Researcher: The target is an MGMT family protein from Propioniciclava: MPPEHADAIARVLLAVSVIPAGRVATYGDIGRVAGVGPRQVGAVLRDHDEREQGASVPWWRVLSASGTSPVLDAARPFWDAEGITVDASGRGCRLRAYRADPHQLAADYAAALTAGAAGPDGRGVTLS

The starting minibinder is: MTKEELERVQKELEFEFMKAFNKLYKKIYKLLKKLIEKLGKSEEEKERGKEAQYQFMKGMVAAFAAFMEAFRRFMAELRRMA

Folding the sequences together gives this model.
């Protein structure tokens, strides 16, 4: 099976993992990159507490289409470190200021897929 | 070892560091939130606890960021040697 047909959970986690520090993406942005709907993106990230799958990714960088976060209290320390300012509503950030470029996100996702196929999961370089 | 192999090693370790830190962070966040709700005797007291929790969690994230920066600088030096 080609890497681009990987499990939907894995595709979502990889797409989130390539969001740059200081940038955010909407559930829709991740869904478009990973080939799933935004509700499924949300489900994958919420389930990370139970399965720890989302623990490997910068979950604080994923927001609603309105730029709000249901986990803002937990996310704010990471936002502070990354220079993401909470907006006037107190519930999120200005997407126009912080949204990752969708084309760059798709390109970084594709590059990460190729690196994964050649890297520690493939025949490339291993740590052991 | 090539520069490209070192870049892959760096990415692999950054993934493991992020995973470990996020698991710890979320566990601590949930535990402290529960303690504040159990121990707070008023809404004012709970709010003070939430503020203290936020300041502590900021410290955790800042320390992790500094750790990751130090690691990146170390790996950059290794790549110069390759």
């Amino acid at each position: 099976m080609p890497p681009e047909h990987a499990d939907a959970i894995a595709r979502v986690l990889l797409a989130v993992s390539v969001i740059p520090a200081g940038r955010v993406a909407t559930y829709g942005d991740i869904g478009r990159v990973a080939g799933v709907g935004p509700r499924q993106v949300g489900a994958v990230l919420r389930d990370h507490d139970e399965r720890e799958q989302g623990a490997s990714v910068p979950w604080w960088r994923v927001l609603s289409a309105s730029g709000t976060s249901p986990v803002l209290d937990a996310a704010r320390p990471f936002w502070d470190a990354e220079g993401i300012t909470v907006d006037a509503s107190g519930r999120g950030c200005r997407l126009r200021a912080y949204r990752a470029d969708p084309h760059q996100l798709a390109a970084d996702y594709a590059a990460a897929l190729t690196a994964g196929a050649a890297g520690p999961d493939g025949r490339g370089v291993t740590l052991s | 070892m090539t520069k490209e192999e070192l870049e892959r090693v760096q990415k692999e370790l950054e993934f493991e560091f992020m995973k470990a830190f996020n698991k710890l962070y979320k566990k601590i966040y949930k535990l402290l939130k529960k303690l504040i709700e159990k121990l707070g005797k008023s809404e004012e007291e709970k709010e003070r606890g939430k503020e203290a929790q936020y300041q502590f969690m900021k410290g955790m994230v800042a320390a992790f960021a500094a750790f990751m920066e130090a690691f990146r600088r170390f790996m950059a030096e290794l790549r110069r040697m390759a």

Modeller: The structures and binding effects here may be plausible, but all are computed rather than measured.

Researcher: The first variant has p.Lys19Ile and p.Lys26Val. Binder Lys19 touches target Ser56, while Lys26 hydrogen-bonds to target His48 and forms a salt bridge with Asp49. What happens?

Modeller: Computed binding goes down, so the starting design remains the baseline. Ile19 still touches Ser56, but Val26 only rests against Asp49. Losing lysine's polar bonds may contribute, though the swaps aren't separated.

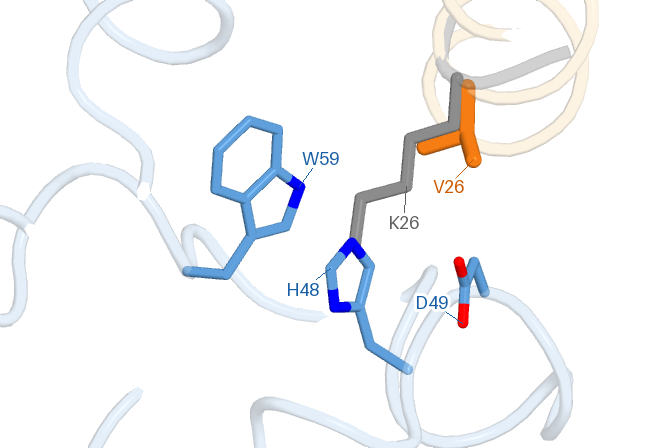
The p.Lys26Val swap near target His48, Asp49 and Trp59, with the old side chain gray, the new one orange and target residues blue. Here and below, any dashes link polar atoms that lie close in one sampled model; some don't hold up in repeat predictions, and the text doesn't count them.

Researcher: Next come p.Glu12Phe, p.Phe15Ser, p.Asn22Ile and p.Tyr54Lys. On the target, Glu12 meets Pro120, Phe15 meets Ser56, and Asn22 hydrogen-bonds to the Ala55 and Val57 backbone. Tyr54 lies against Arg76 and Pro77 and bonds to Asp80.

Modeller: This comes out far behind in the prediction, with no reliable placement of the binder. Isoleucine's side chain cannot make hydrogen bonds, and two aromatic rings are gone, but no single swap can be blamed.

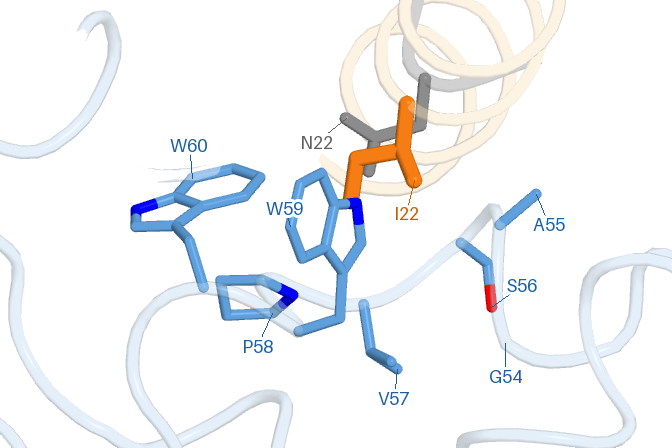
The p.Asn22Ile swap, laid onto the earlier design's pose, beside target residues Gly54 through Trp60.

Researcher: What about p.Glu12Phe with p.Tyr54Arg, again changing the residues against target Pro120 and against Arg76, Pro77 and Asp80?

Modeller: Computed binding goes down sharply. Phe12 finds no lasting partner, and Arg54 loses the Pro77 and Asp80 contacts. It also brings positive charge close to target Arg76, so repulsion is a likely factor.

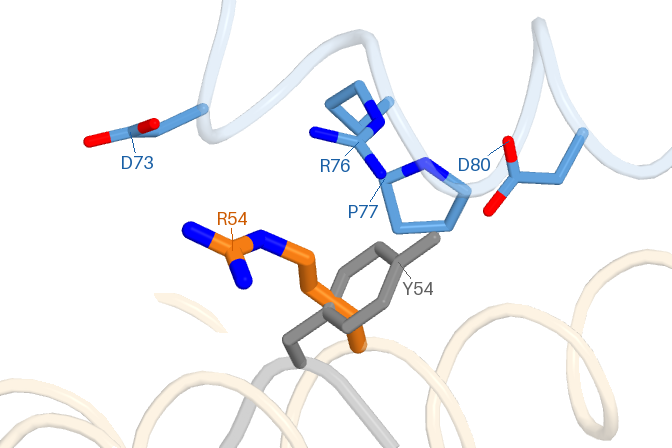
The p.Tyr54Arg swap with target Asp73, Arg76, Pro77 and Asp80.

Researcher: And p.Arg8Glu with p.Met18Asn? Arg8 touches target Ala118 and Pro120, and Met18 touches Ser56 and Trp60.

Modeller: The prediction is about level, and the baseline stays. Neither new residue holds a contact. The binder shifts, and its Lys30 trades a salt bridge with target Asp49 for one with Glu50. The original contacts seem dispensable, or the shift compensates.

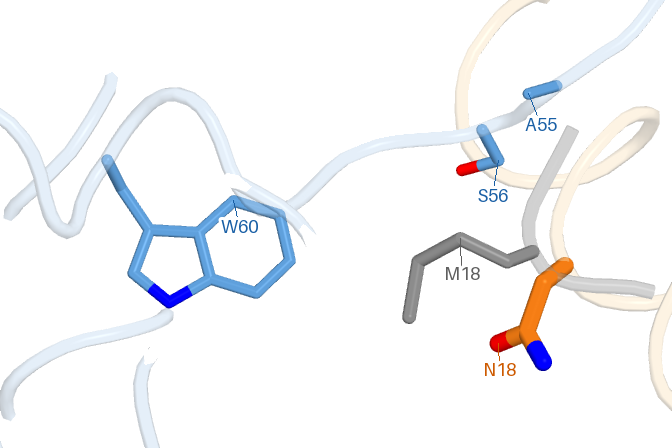
The p.Met18Asn swap near target Ala55, Ser56 and Trp60.

Researcher: Now p.Glu5Leu and p.Met18Phe. Glu5 has no regular partner, while Met18 sits against target Ser56 and Trp60.

Modeller: Computed binding goes up, making this the baseline. Phe18 keeps those contacts and reaches target Val57 and Val125. Binder Phe15 gains target Asp121 and Asn22 bonds to Trp59, although Lys26 loses its salt bridge. Leu5 makes no stable contact, so the ring covering more nonpolar surface is the likelier explanation.

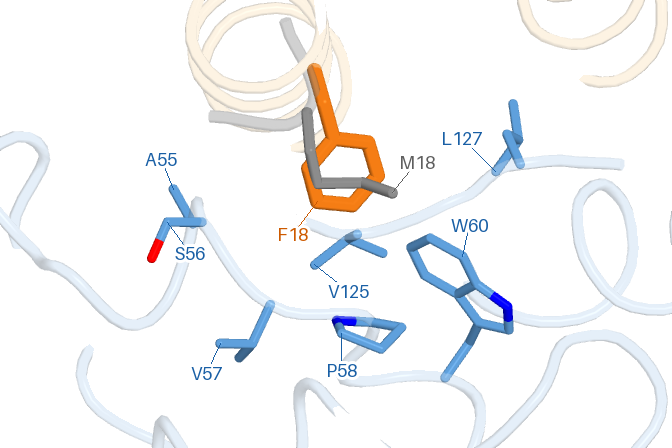
The p.Met18Phe swap among target Ser56, Val57, Pro58, Trp60 and Val125.

Researcher: What of p.Tyr29Arg plus p.Tyr54Arg? Tyr29 covers target Asp73 and Ala74. Tyr54 lies along Pro77 and now hydrogen-bonds to both Arg76 and Asp80.

Modeller: The variant comes out well behind in the prediction, without a trustworthy pose. Nearby aspartates might seem to invite arginine, but losing both rings and adding charge near target Arg76 probably outweighs that attraction.

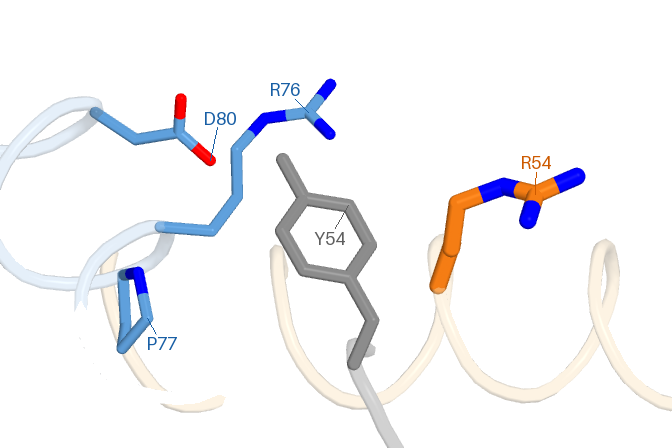
The p.Tyr54Arg swap beside target Arg76, Pro77 and Asp80.

Researcher: Take p.Phe18Gln, p.Phe21Val, p.Lys30Thr and p.Arg72Tyr. Phe18 covers the target patch around Trp60, and Phe21 meets Phe78. Lys30 has no lasting contact here, and Arg72 grazes target Thr126.

Modeller: Computed binding goes a long way down. Gln18 only brushes Ser56, and the other new residues hold no contacts. Removing two rings from the first helix plausibly leaves the target's aromatic surface poorly covered.

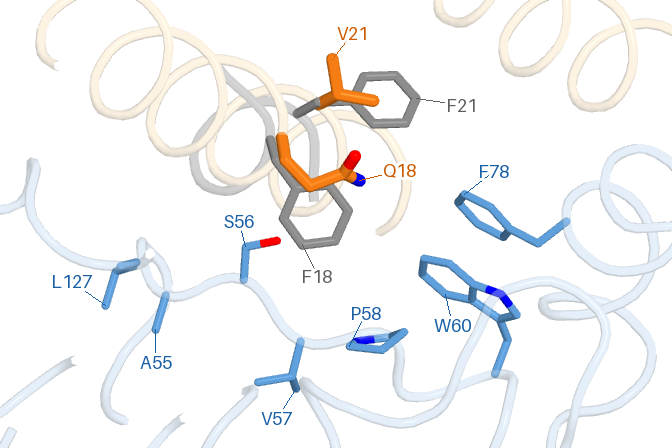
The p.Phe18Gln and p.Phe21Val swaps near target Ser56, Trp60 and Phe78.

Researcher: Suppose the swaps are p.Phe15Leu, p.Tyr25Phe, p.Met57Leu and p.Val61Ile. On the target, Phe15 touches Ser56 and Asp121, while Tyr25 meets Trp59 and Phe78 and bonds to the Ala74 backbone. Met57 and Val61 touch Pro77, with Val61 also reaching Phe78.

Modeller: In the prediction it comes out far behind. Leu57 and Ile61 keep the old partners, and Phe25 stays in place but lacks the hydrogen bond. Leu15 scarcely reaches Ser56. The missing hydroxyl at 25 or ring at 15 could account for it.

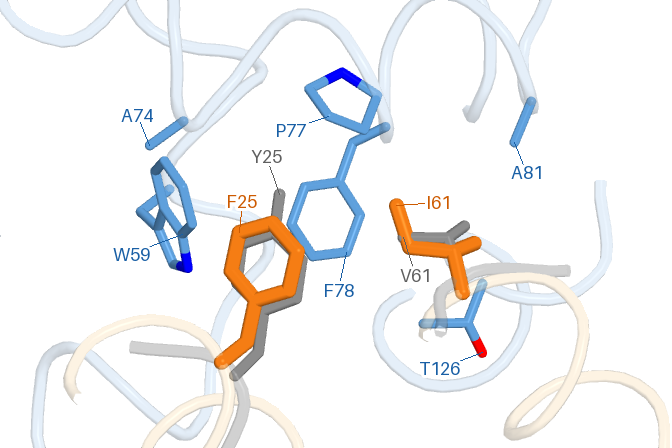
The p.Tyr25Phe and p.Val61Ile swaps by target Trp59, Ala74, Pro77 and Phe78.

Researcher: How about p.Tyr54Phe with p.Lys58Gln? Tyr54 bonds to target Arg76 and Asp80, and both old residues touch Pro77.

Modeller: Computed binding goes down steeply. Phe54 still lies against Arg76 and Pro77, but its hydrogen bonds are gone. Gln58 leaves Pro77 and bonds to Asp80. This suggests that tyrosine's hydroxyl matters as well as its ring, though the second swap may share the cost.

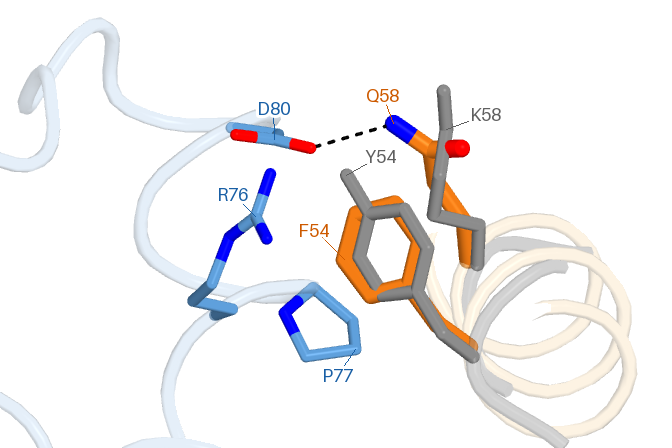
The p.Tyr54Phe and p.Lys58Gln swaps with target Arg76, Pro77 and Asp80.

Researcher: Then p.Phe15Leu and p.Lys26Pro. Phe15 touches target Ser56 and Asp121, and Lys26 now leans on Trp59.

Modeller: It comes out far behind in the prediction, and no convincing complex emerges. Proline lacks the backbone hydrogen a helix needs, so it may distort the first helix. Leu15 could also contribute.

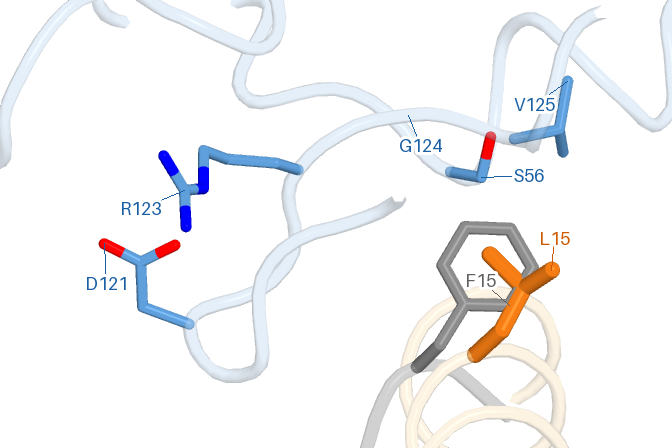
The p.Phe15Leu swap near target Ser56, Asp121 and Arg123.

Researcher: Consider p.Phe18Met, p.Lys26Ile, p.Lys30Arg and p.Phe64Glu. Phe18 covers the target's Trp60 patch, Lys26 meets Trp59, Lys30 lacks a partner, and Phe64 skims Leu127.

Modeller: Computed binding hardly moves, leaving the baseline in place. Met18 only grazes Ser56 and Glu64 holds no contact, but Ile26 keeps Trp59. Arg30 reaches target Asp49, and binder Tyr29 bonds to Asp73. These gains may offset the lost ring at 18.

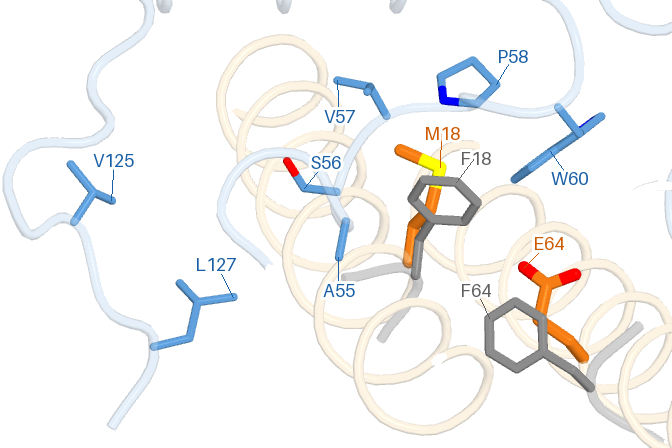
The p.Phe18Met and p.Phe64Glu swaps near target Ser56, Trp60, Val125 and Leu127.

Researcher: What do p.Phe15Glu and p.Tyr54Arg do? Phe15 is against target Ser56 and Asp121, and Tyr54 against Arg76, Pro77 and Asp80.

Modeller: They send computed binding far down. Glu15 forms a salt bridge with target Arg123, and binder Lys26 regains its bridge to Asp49. But Arg54 again sits by the like-charged Arg76, and the new ion pairs apparently cannot make up for that and the lost rings.

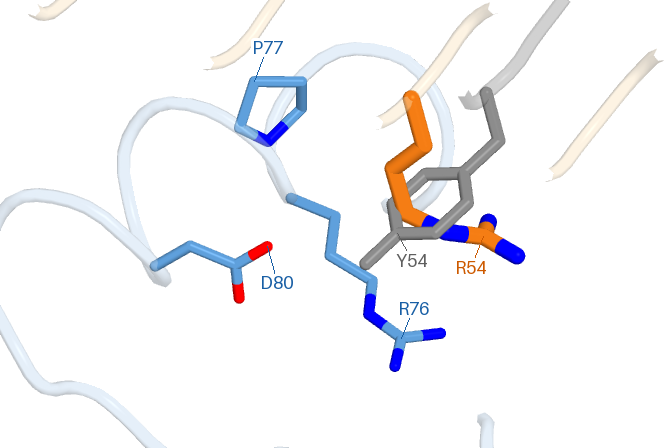
The p.Tyr54Arg swap next to target Arg76, Pro77 and Asp80.

Researcher: Here are p.Phe15Leu, p.Lys30Asp, p.Val61Ala and p.Arg72Tyr. Phe15 meets target Ser56 and Asp121, and Val61 meets Pro77 and Phe78. Lys30 has no fixed partner, and Arg72 just reaches Thr126.

Modeller: The variant comes out a long way behind in the prediction, with its placement uncertain. Alanine may leave a gap over Pro77 and Phe78, and Asp30 may repel the target's Asp49 and Glu50. Without a dependable pose, these remain guesses.

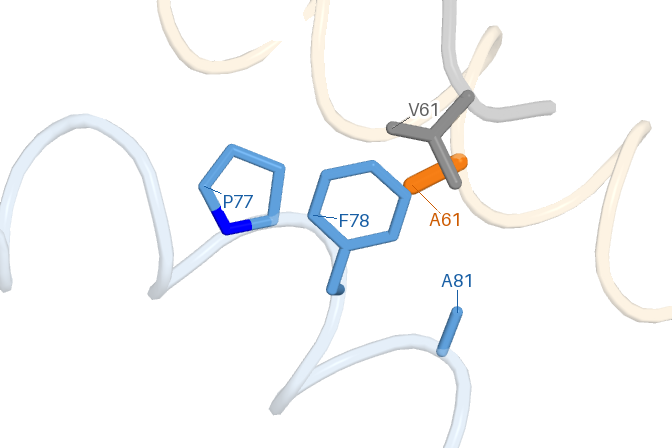
The p.Val61Ala swap by target Pro77, Phe78 and Ala81.

Researcher: And p.Lys26Arg with p.Tyr29Phe? Lys26 rests on target Trp59, and Tyr29 on Asp73 and Ala74.

Modeller: This comes out ahead in the prediction and becomes the baseline. Both new residues keep the same partners, so the contacts don't explain the gain. Arginine's flat charged group can suit a tryptophan neighbor, and the hydroxyl at 29 appears unnecessary.

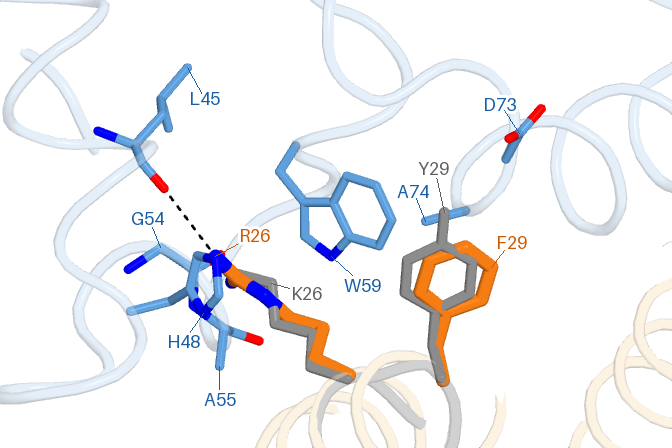
The p.Lys26Arg and p.Tyr29Phe swaps near target His48, Trp59, Asp73 and Ala74.

Researcher: Now p.Leu5Glu, p.Asn22Gln, p.Ala62Gln and p.Phe64His. Asn22 touches target Ala55 and bonds to Trp59. Leu5 and Ala62 have no regular contacts, and Phe64 grazes Leu127.

Modeller: Computed binding goes up, and all four swaps enter the baseline. Gln22 keeps asparagine's contacts, while the others hold none. The binder shifts, its Lys23 losing a salt bridge to target Glu52 and its Tyr25 leaving Trp59. The longer amide may suit this position, but the contacts offer no clear cause.

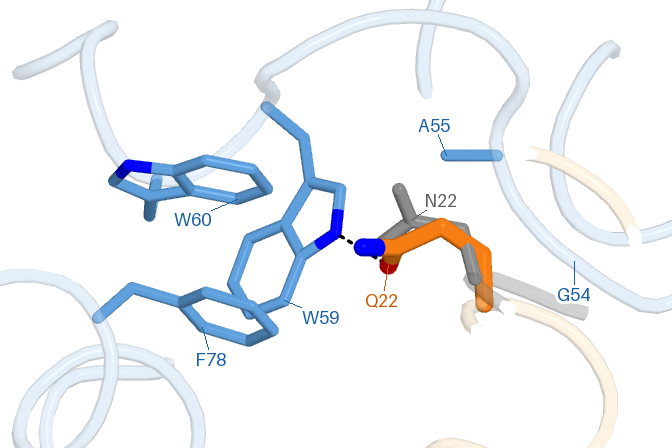
The p.Asn22Gln swap with target Gly54, Ala55, Trp59, Trp60 and Phe78.

Researcher: What about p.Phe18Asn and p.Arg26Lys? Phe18 now covers target Ser56, Val57, Pro58 and Trp60. Arg26 forms a salt bridge with Asp49 and a hydrogen bond with Gln53.

Modeller: That pair comes out behind in the prediction. The binder shifts, and Asn18 only brushes Ser56. Lys26 keeps the salt bridge and touches Trp59, but loses Gln53. Asparagine was tolerated in place of methionine, so the cost may lie in giving up phenylalanine's broader coverage, arginine's extra bond, or both.

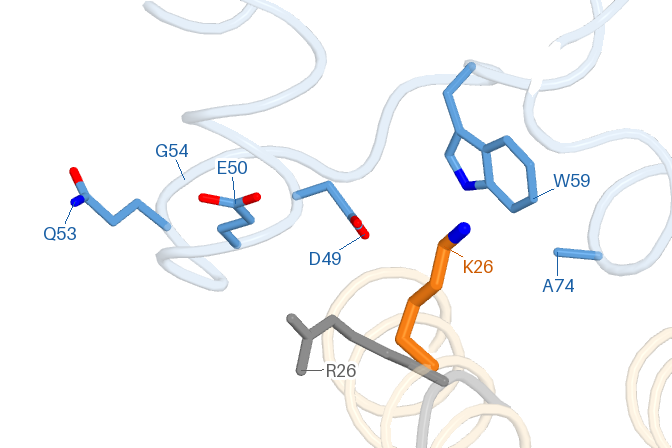
The p.Arg26Lys swap near target Asp49, Glu50, Gln53 and Trp59.

Researcher: And p.Lys23Arg with p.Arg26Asp? Lys23 skims target Glu52, Gln53 and Gly54, while Arg26 bonds to Asp49 and Gln53.

Modeller: Computed binding goes down heavily. Arg23 remains marginal, while Asp26 loses both bonds and places negative charge beside Asp49. That charge reversal is the likely cause.

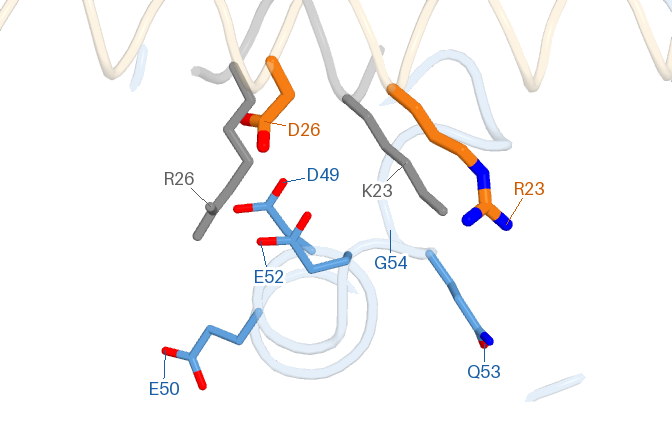
The p.Arg26Asp and p.Lys23Arg swaps by target Asp49, Glu50, Glu52 and Gln53.

Researcher: Which design is best overall?

Modeller: The standing baseline, which has a confidently modelled interface and comes out far ahead of the start in the prediction. It carries p.Met18Phe, p.Asn22Gln, p.Lys26Arg, p.Tyr29Phe, p.Ala62Gln and p.Phe64His, with position 5 back to glutamate.

Its sequence is: MTKEELERVQKELEFEFFKAFQKLYRKIFKLLKKLIEKLGKSEEEKERGKEAQYQFMKGMVQAHAAFMEAFRRFMAELRRMA

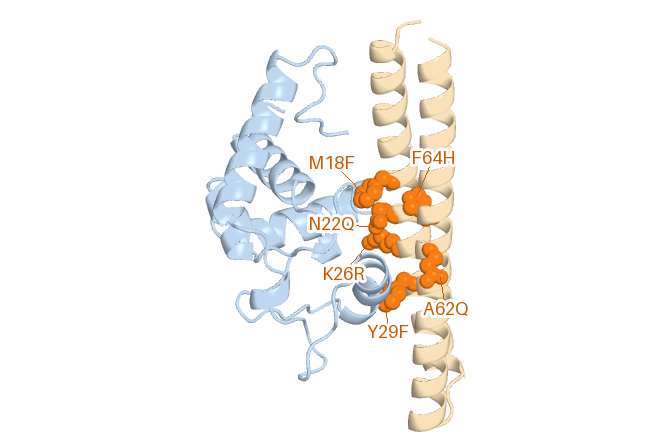
The whole final complex, with the target pale blue, the binder pale orange and side chains that differ from the start as orange spheres.

Researcher: So what does this target want from a binder?

Modeller: The predictions favor aromatic side chains along the first helix: binder Phe15 at target Ser56, Phe18 across Ser56 to Pro58 and Trp60, Phe21 and Tyr25 at Phe78, and Phe29 at Asp73 and Ala74. Polar groups complete that face, with binder Gln22 bonding to target Trp59, Tyr25 to the Ala74 backbone, and Arg26 to Asp49 and Gln53. On the second helix, they favor Tyr54 against target Arg76 and Pro77, with its hydroxyl retained, and nonpolar Val61 over Pro77 and Phe78.

They disfavor positive charge at binder position 54, aspartate or proline at 26, and small polar residues in place of Phe18. Every variant replacing Phe15 or Tyr54 comes out far behind in the prediction, so those look most worth preserving. Since the swaps always come in groups, each individual preference remains an inference.